User: The target is peptide chain release factor N(5)-glutamine methyltransferase from Mycoplasma.

Target sequence: MKYKNEFYTRNKNELIKESKDELARIENGEPLHKVLGYIEMTNLKINVEKDVLIPRYETEELVFLAKKYINKKSDVLDLCTGSGYIALALKKMTNANITASDISNEAIEQTKINAKINNLDIEVVKSDLFENIKKKFDVIVSNPPYIPEDNKLSDSVINHEPHLALFGGKDGNDIYKLIMKDVFKFLNKDGIIIFEISEDNVDYFRKNNFKIIKDINNKNRIALLSRK

Starting binder: MDEEKLEKIKEFLKKYAEENGFKNVSVEMEVEEDEDAGTYIFDVRIRYIDEDGEEKEEELEDIEVDEDDKLEFVLAEFKVAFRRKLYEQ

Backbone model:
């Protein structure tokens, strides 16, 4: 199992000392990074002990793409922030004015914890999408729930990660459509919206004139659209 | 890009592969400058022997790096690309 191998590599001494209990949790299907309580990504330590999605490694590619459109004077929103990973990574790399938002109290609390852990200063706002957002941004980045509800997921994911953070409606596009309904009201002139997407929902973005960008494994991964 | 920075990238990727239990790691890099964009474009080939004793090769194609990026972020970008080839599709 790939996660078991990475776990041993990164936590060798601690794993050996506590491994019976931790291995039992993993063998019962608990995700490795929930067992550890954190994941390390782009030189950040991201605590995931709260009821939030464990950030995925493909989201690191979204961060490096978004960074190219951001400088220290930019106003940036991480919409549906979850653990705060995207916001904190962009803050570290760009020192821009970062806001992270989510509807979930668990996500807001986790993001504030992660900001403290990494010694990074960002604004954290509880908001149902844009309802409590009171300013415009140069860049909006989002990895909203996009998994179609009839997709088969591993028992580890289904049983141990919040369904609100995973599922995006029947075809996986419900949250994207809600964001797009209002997003241009919250973008400055020439501002951009950047989404993480999947092969399951790419057609929606093509029909709506997004630029589609593939990841290192040649999978459709990122959709980008500028406000004119 | 200077040769010292290139060697740091190669050594970082080799160290990362060795930390994952791989042996006989070699890293080859081709670098082209895009002067109009102010970036460097990398193609990287990483050869190693995996934990099962099988010879493997991973290709990281078209890695674009801004010429004024801090080395810390450059290294992170290569690690991200390599990890996606090794563990995620």
């Amino acid at each position: 199992m790939k996660y078991k191998n990475e776990f041993y590599t990164r936590n060798k001494n601690e794993l050996i000392k506590e491994s019976k209990d931790e291995l039992a949790r993993i063998e019962n299907g608990e995700p490795l990074h929930k067992v550890l309580g954190y994941i390390e990504m782009t030189n950040l330590k991201i605590n995931v002990e709260k009821d939030v999605l464990i950030p995925r490694y493909e989201t690191e590619e979204l961060v490096f793409l978004a960074k190219k459109y951001i400088n220290k004077k930019s106003d940036v929103l991480d919409l549906c922030t979850g653990s705060g990973y995207i916001a904190l990574a962009l803050k570290k790399m760009t020192n821009a004015n970062i806001t992270a938002s989510d509807i979930s109290n668990e996500a807001i609390e986790q993001t504030k914890i992660n900001a403290k852990i990494n010694n990074l200063d960002i604004e954290v706002v509880k908001s149902d999408l844009f309802e409590n957002i009171k300013k415009k941004f140069d860049v909006i980045v989002s990895n909203p729930p996009y998994i179609p509800e009839d997709n088969k997921l591993s028992d580890s994911v289904i049983n141990h990660e919040p369904h609100l953070a995973l599922f995006g409606g029947k075809d996986g596009n419900d949250i994207y459509k809600l964001i797009m309904k209002d997003v241009f009201k919250f973008l400055n002139k020439d501002g951009i919206i950047i989404f993480e997407i999947s092969e399951d929902n790419v057609d929606y973005f093509r029909k709506n004139n997004f630029k589609i960008i593939k990841d290192i494994n040649n999978k459709n991964r990122i959709a980008l659209l500028s406000r004119k | 890009m200077d040769e010292e920075k290139l060697e740091k990238i190669k050594e970082f990727l080799k160290k990362y592969a060795e930390e994952n239990g791989f042996k006989n790691v070699s890293v080859e890099m081709e670098v082209e400058e895009d002067e109009d964009a102010g970036t460097y474009i990398f193609d990287v080939r990483i050869r190693y022997i995996d934990e099962d004793g099988e010879e493997k090769e991973e290709e990281l194609e078209d890695i674009e790096v801004d010429e004024d990026d801090k080395l810390e972020f450059v290294l992170a970008e290569f690690k991200v690309a390599f990890r996606r080839k090794l563990y995620e599709q």

Advisor: Every structure and every effect on binding here is a computational prediction, not a measurement.

User: I'm planning to introduce R to Y at position 83, K to H at 85 and E to D at 88. In the binder's second helix, R83 contacts target Y57 and E60, K85 meets target I216, and E88 sits by target E58 and N217. What happens to binding?

Advisor: Predicted binding decreases sharply. The candidate cannot be placed reliably. Losing the salt bridge to target E60 may contribute, but no mutation is isolated.

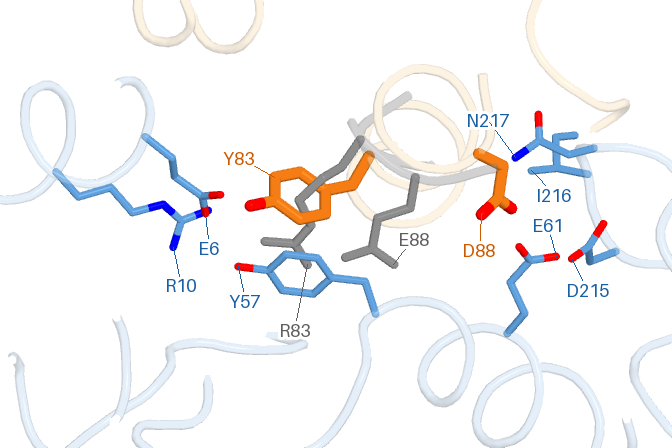
R to Y at 83 and E to D at 88, overlaid on the earlier pose near target Y57 and N217, with old side chains gray, new ones orange and target residues blue. In every panel, a dashed line is a polar contact in that particular model; the text goes by what most predictions agree on, which may be fewer bonds.

User: Do E to D at position 19 and I to V at 63 leave binding intact? E19, in the first helix, has no stable contact; I63, in the third strand, grazes target I216.

Advisor: No, they severely impair predicted binding. No dependable pose emerges, and the contacts don't explain why such conservative mutations cost so much.

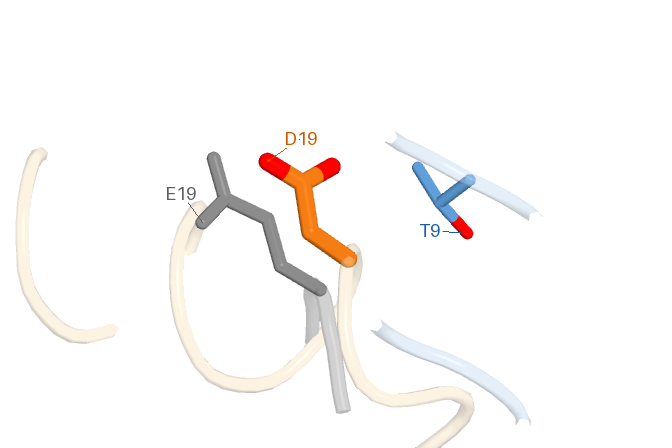
E to D at 19, with target T9.

User: Is binding gained or reduced with A to L at position 76? This second-helix alanine just reaches target N43 and F64.

Advisor: Gained, the model predicts, so this becomes the template for further mutations. L76 nestles against target T42, N43 and F64, while binder F73 picks up target K67. The larger hydrophobic side chain probably fills space that alanine leaves empty.

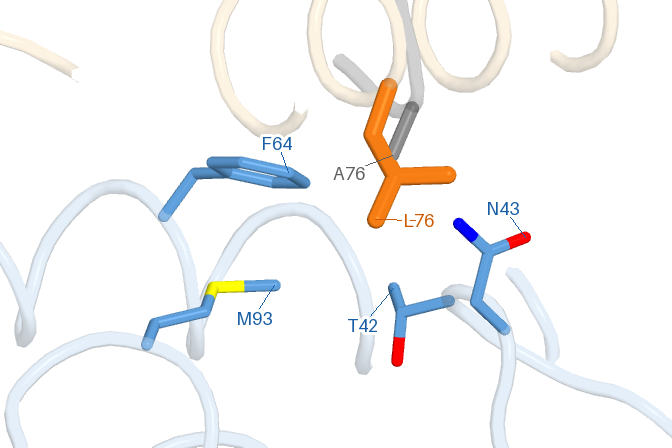
A to L at 76, with target T42, N43 and F64.

User: How does D to L at position 66 with Q to L at 89 stack up against the template? Neither third-strand D66 nor terminal Q89 touches the target consistently.

Advisor: Far behind it in predicted binding. Its placement is uncertain, and no lost contact accounts for that.

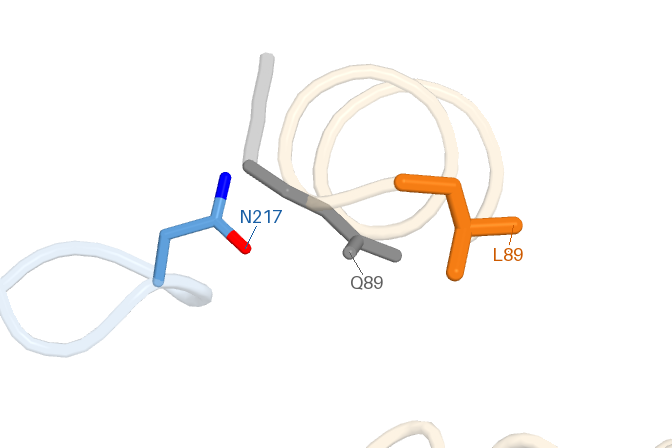
Q to L at 89, overlaid on the earlier pose near target N217.

User: Is binding lost with N to L at position 20, D to L at 66 and F to N at 73? Only F73, in the second helix, has steady partners, target K67 and M93.

Advisor: No, it's predicted to be preserved, and the template stays. N73 rests on target M93 and hydrogen-bonds to its backbone, L66 brushes target K67 and K68, and L20 finds no partner. The hydrogen bond may offset the lost aromatic packing.

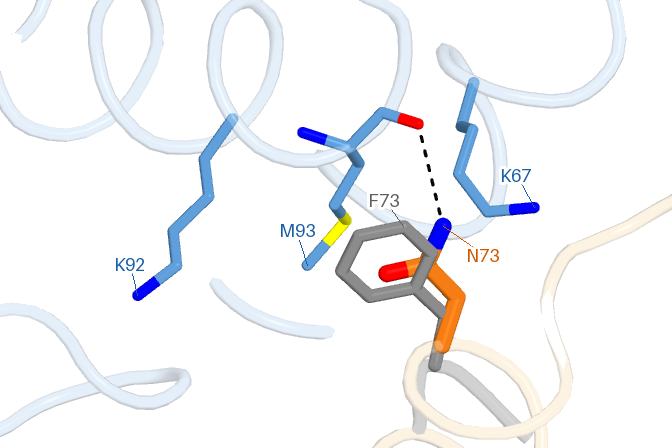
F to N at 73, with target K67, K92 and M93.

User: I'm planning on K to E at position 15 and A to L at 81. K15 makes no lasting contact; A81, in the second helix, lies against target I216. What happens to binding?

Advisor: Predicted binding increases, and both mutations join the template. L81 reaches target E61 as well as I216, while E15 stays unengaged. Binder E64 trades its salt bridge with target K68 for a backbone hydrogen bond. Fuller packing by leucine is a plausible cause, though the two mutations aren't separated.

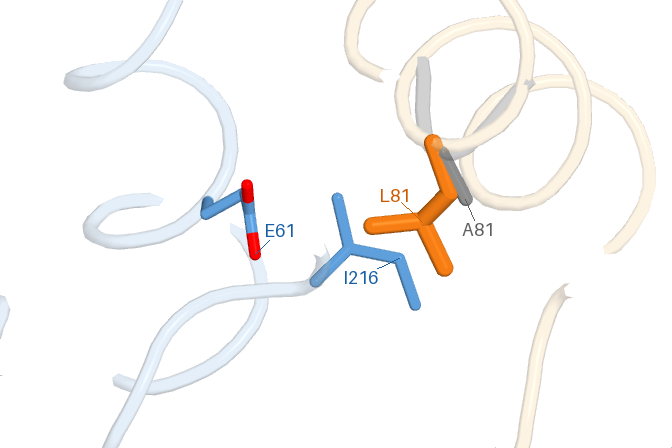
A to L at 81, with target E61 and I216.

User: Does E to N at position 51, a loop site without a regular target partner, leave binding intact?

Advisor: Yes, essentially untouched in the prediction. N51 has no partner either, so this charge seems dispensable. The template keeps E51.

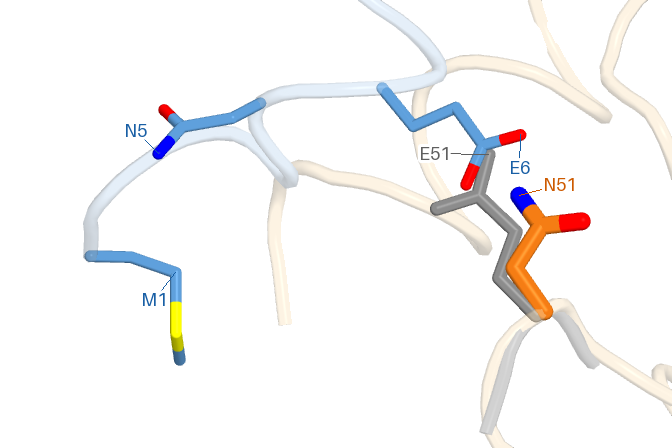
E to N at 51, with target M1, N5 and E6.

User: Is binding gained or reduced with D to E at position 66 and E to Q at 77? D66 skims target K68, and second-helix E77 leans on target F64.

Advisor: Greatly reduced, by prediction. Both contacts persist, and binder E64 returns from a hydrogen bond to a salt bridge with target K68. The charge at 77 may matter, but the contacts don't show why.

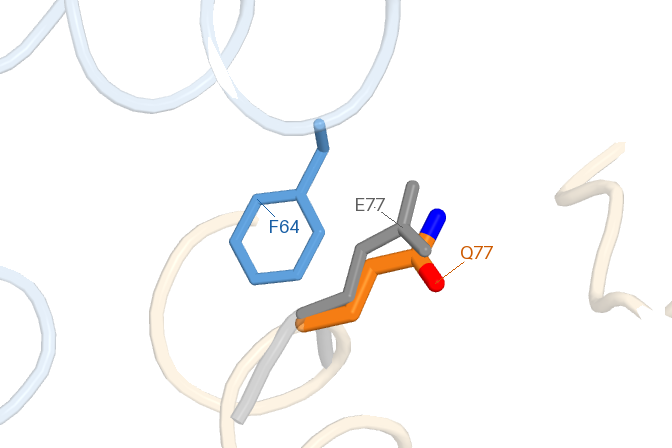
E to Q at 77, with target F64.

User: How does a candidate with F to D at position 73, E to Y at 77 and L to A at 81 compare with the template? F73 contacts target K67 and M93, E77 target F64, and L81 target E61 and I216.

Advisor: Far behind it, as modelled. Y77 still meets target F64, but D73 only grazes target F64 and K67, and A81 hardly reaches target I216, which also loses binder L60. Thinner hydrophobic packing at several sites is a likely reason.

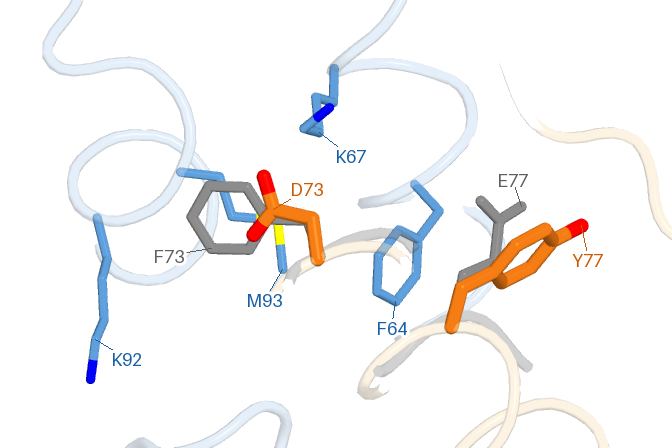
F to D at 73 and E to Y at 77, with target F64, K67 and M93.

User: Is binding lost with L to A at position 60 and E to V at 88? Third-strand L60 rests on target I216; E88 touches target N217, near the like-charged target E58.

Advisor: Yes, predicted binding declines. The binder shifts, with A60 still on target I216 and V88 just brushing target K4. A smaller side chain at 60 and the lost contact at 88 could each loosen the fit.

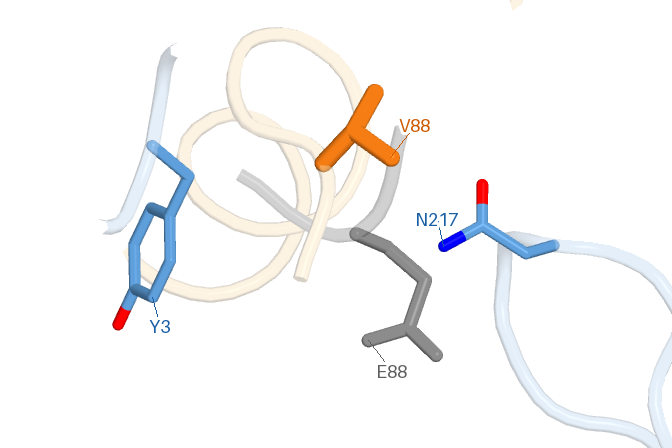
E to V at 88, with target Y3 and N217.

User: I'm planning to introduce E to A at position 51, which lacks a steady contact, and E to V at 77, which sits against target F64. What happens to binding?

Advisor: Computed binding decreases steeply, leaving no trustworthy pose. Since position 51 tolerates asparagine, suspicion falls on V77, which is uncharged and, being beta-branched, suits helices poorly.

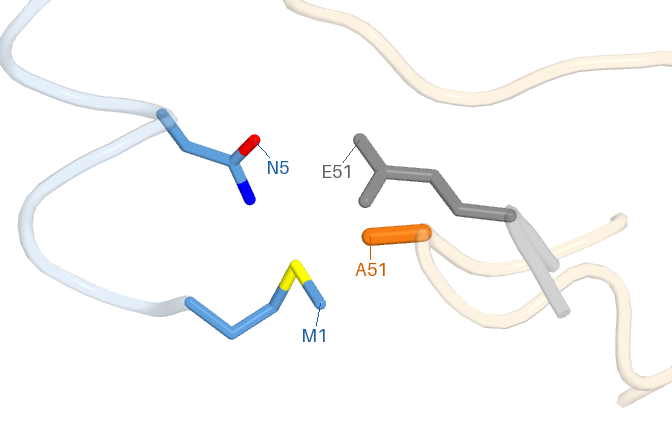
E to A at 51, overlaid on the earlier pose near target M1 and N5.

User: Do F to N at position 73, L to A at 76 and L to A at 81 leave binding intact? The old residues cover target K67 and M93, T42 and F64, and E61 and I216, respectively.

Advisor: No, they badly impair predicted binding. The model finds no convincing placement. N73 is tolerated in an earlier candidate, so trimming both leucines probably removes important packing.

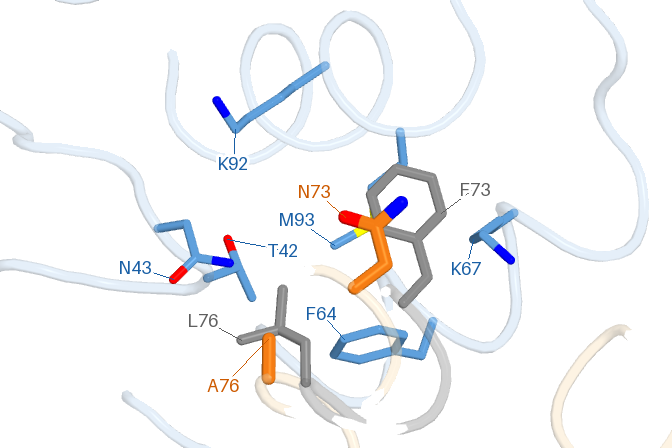
F to N at 73 and L to A at 76, with target T42, F64, K67 and M93.

User: Is binding gained or reduced with N to L at position 20, D to L at 66 and E to N at 88? N20 is unengaged, D66 grazes target K68, and E88 contacts target N217 near target E58.

Advisor: Gained, in the prediction, and all three enter the template. L66 lies against target K68, which regains its salt bridge with binder E64. N88 keeps target N217, L20 has no stable contact, and binder R83 leaves target Y57. Relief from repulsion by target E58 and packing along the lysine's hydrocarbon stem may both help.

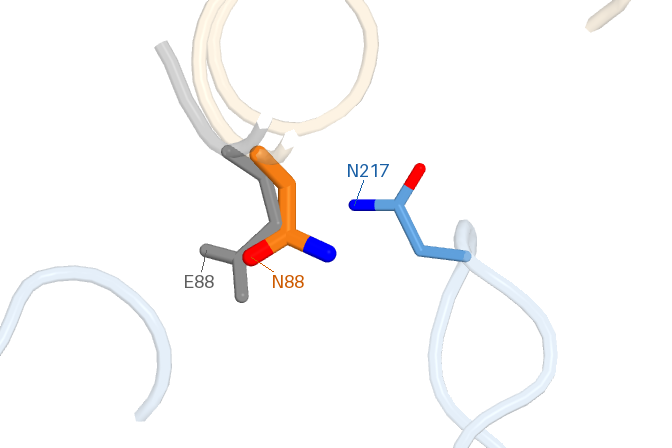
E to N at 88, with target N217.

User: How does K to Q at position 85 with N to L at 88 stack up against the template? K85 hydrogen-bonds to the backbone of target I216, and N88 rests on target N217.

Advisor: Behind it in modelled binding. Q85 only skims target I216 and N217, and L88 scarcely meets the latter. Binder L20 gains a backbone hydrogen bond to target R10, but binder E64 loses its salt bridge. This target loop's exposed polar groups may prefer the previous pair.

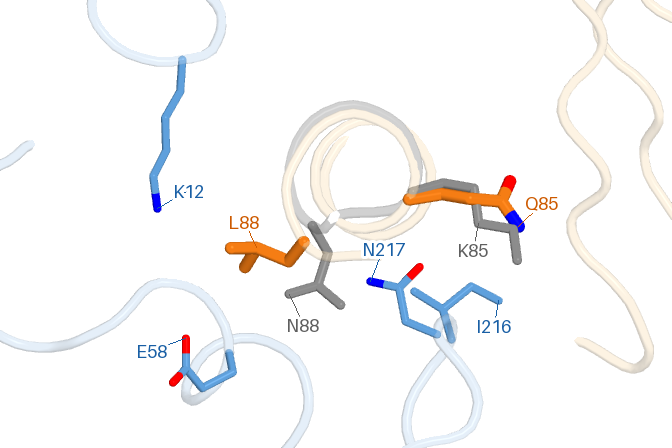
K to Q at 85 and N to L at 88, with target E58, I216 and N217.

User: Is binding lost with L to E at position 76 and E to Y at 77? Both old residues touch target F64, and L76 also meets target T42 and N43.

Advisor: Yes, predicted binding declines heavily. The pose moves, although both still contact target F64, and E76 keeps target T42 and hydrogen-bonds to target N43. Burying a charge beside an aromatic ring may be costly, and Y77 could share the blame.

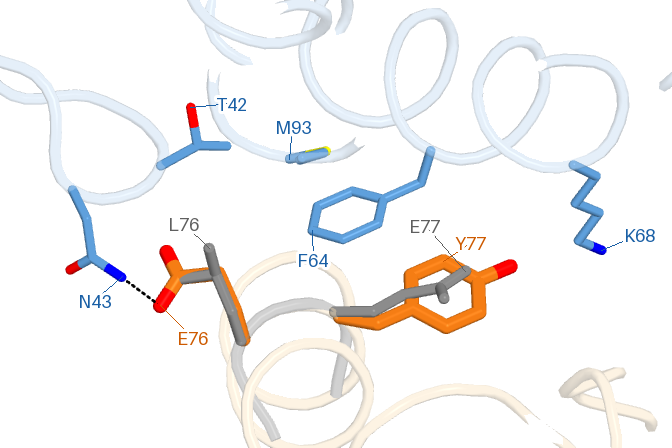
L to E at 76 and E to Y at 77, with target T42, N43 and F64.

User: I'm planning on E to K at position 19, L to V at 60 and E to Q at 64. E19 has no steady partner, L60 contacts target I216, and third-strand E64 makes a salt bridge and a backbone hydrogen bond with target K68. What happens to binding?

Advisor: It's expected to decrease greatly. K19 stays unengaged and V60 keeps target I216, but Q64 retains only the hydrogen bond. Binder R84 also loses its backbone hydrogen bond to target N217. These polar losses may contribute, though no single mutation can be blamed.

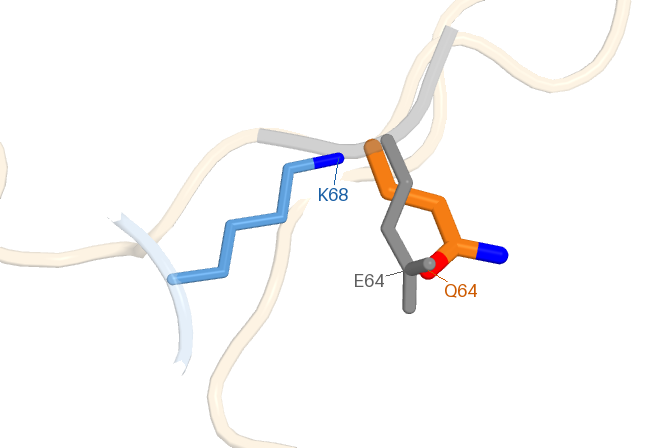
E to Q at 64, with target K68.

User: Does L to R at position 60, against target I216, leave binding intact?

Advisor: No, it drastically impairs predicted binding. No reliable pose remains. A long, charged arginine probably fits poorly where leucine meets the nonpolar isoleucine.

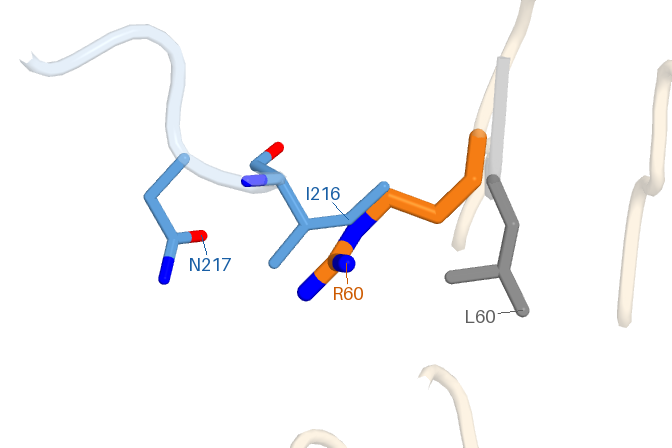
L to R at 60, overlaid on the earlier pose near target I216 and N217.

User: Which design comes out best, and what does this target want?

Advisor: The best carries E at position 15, L at 20, 66, 76 and 81, and N at 88. It is predicted to bind far better than the start, with a confidently modelled interface.

Final binder: MDEEKLEKIKEFLKEYAEELGFKNVSVEMEVEEDEDAGTYIFDVRIRYIDEDGEEKEEELEDIEVLEDDKLEFVLLEFKVLFRRKLYNQ

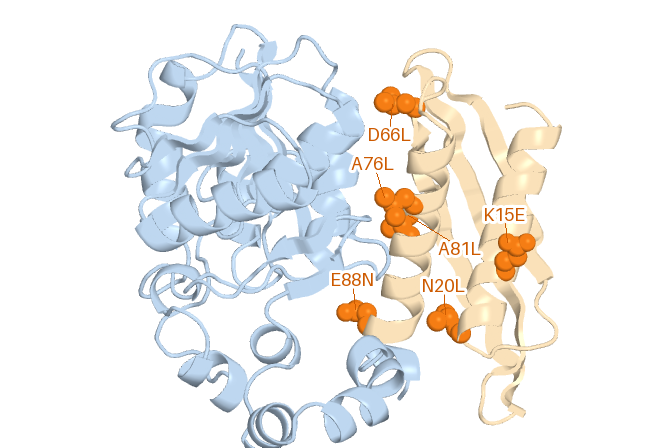
The final complex, with the target pale blue, the binder pale orange and side chains that differ from the start as orange spheres.

The predictions favor hydrophobic packing from the binder's second helix and third strand. L76 against target T42, N43 and F64 has the clearest support, as the only gain from a lone mutation. Alongside it, V80 covers target E60 and F64, L60 and L81 meet target I216, and L66 lies on target K68. F73 contacts target K67 and M93, though asparagine appears tolerable there.

Around that core, they favor complementary charges: binder E64 and D69 with target K68 and K67, and binder R84 with target E61 and D215. At the target's I216 and N217 loop, they favor hydrogen-bonding lysine at 85 and neutral, polar asparagine at 88.

They argue against arginine at binder position 60 and, on evidence from combined mutations, against shrinking the interface leucines, charging position 76 or neutralizing 64. Every candidate replacing binder E77 also fares far worse, so glutamate is the safer choice there, even though its contacts don't explain why.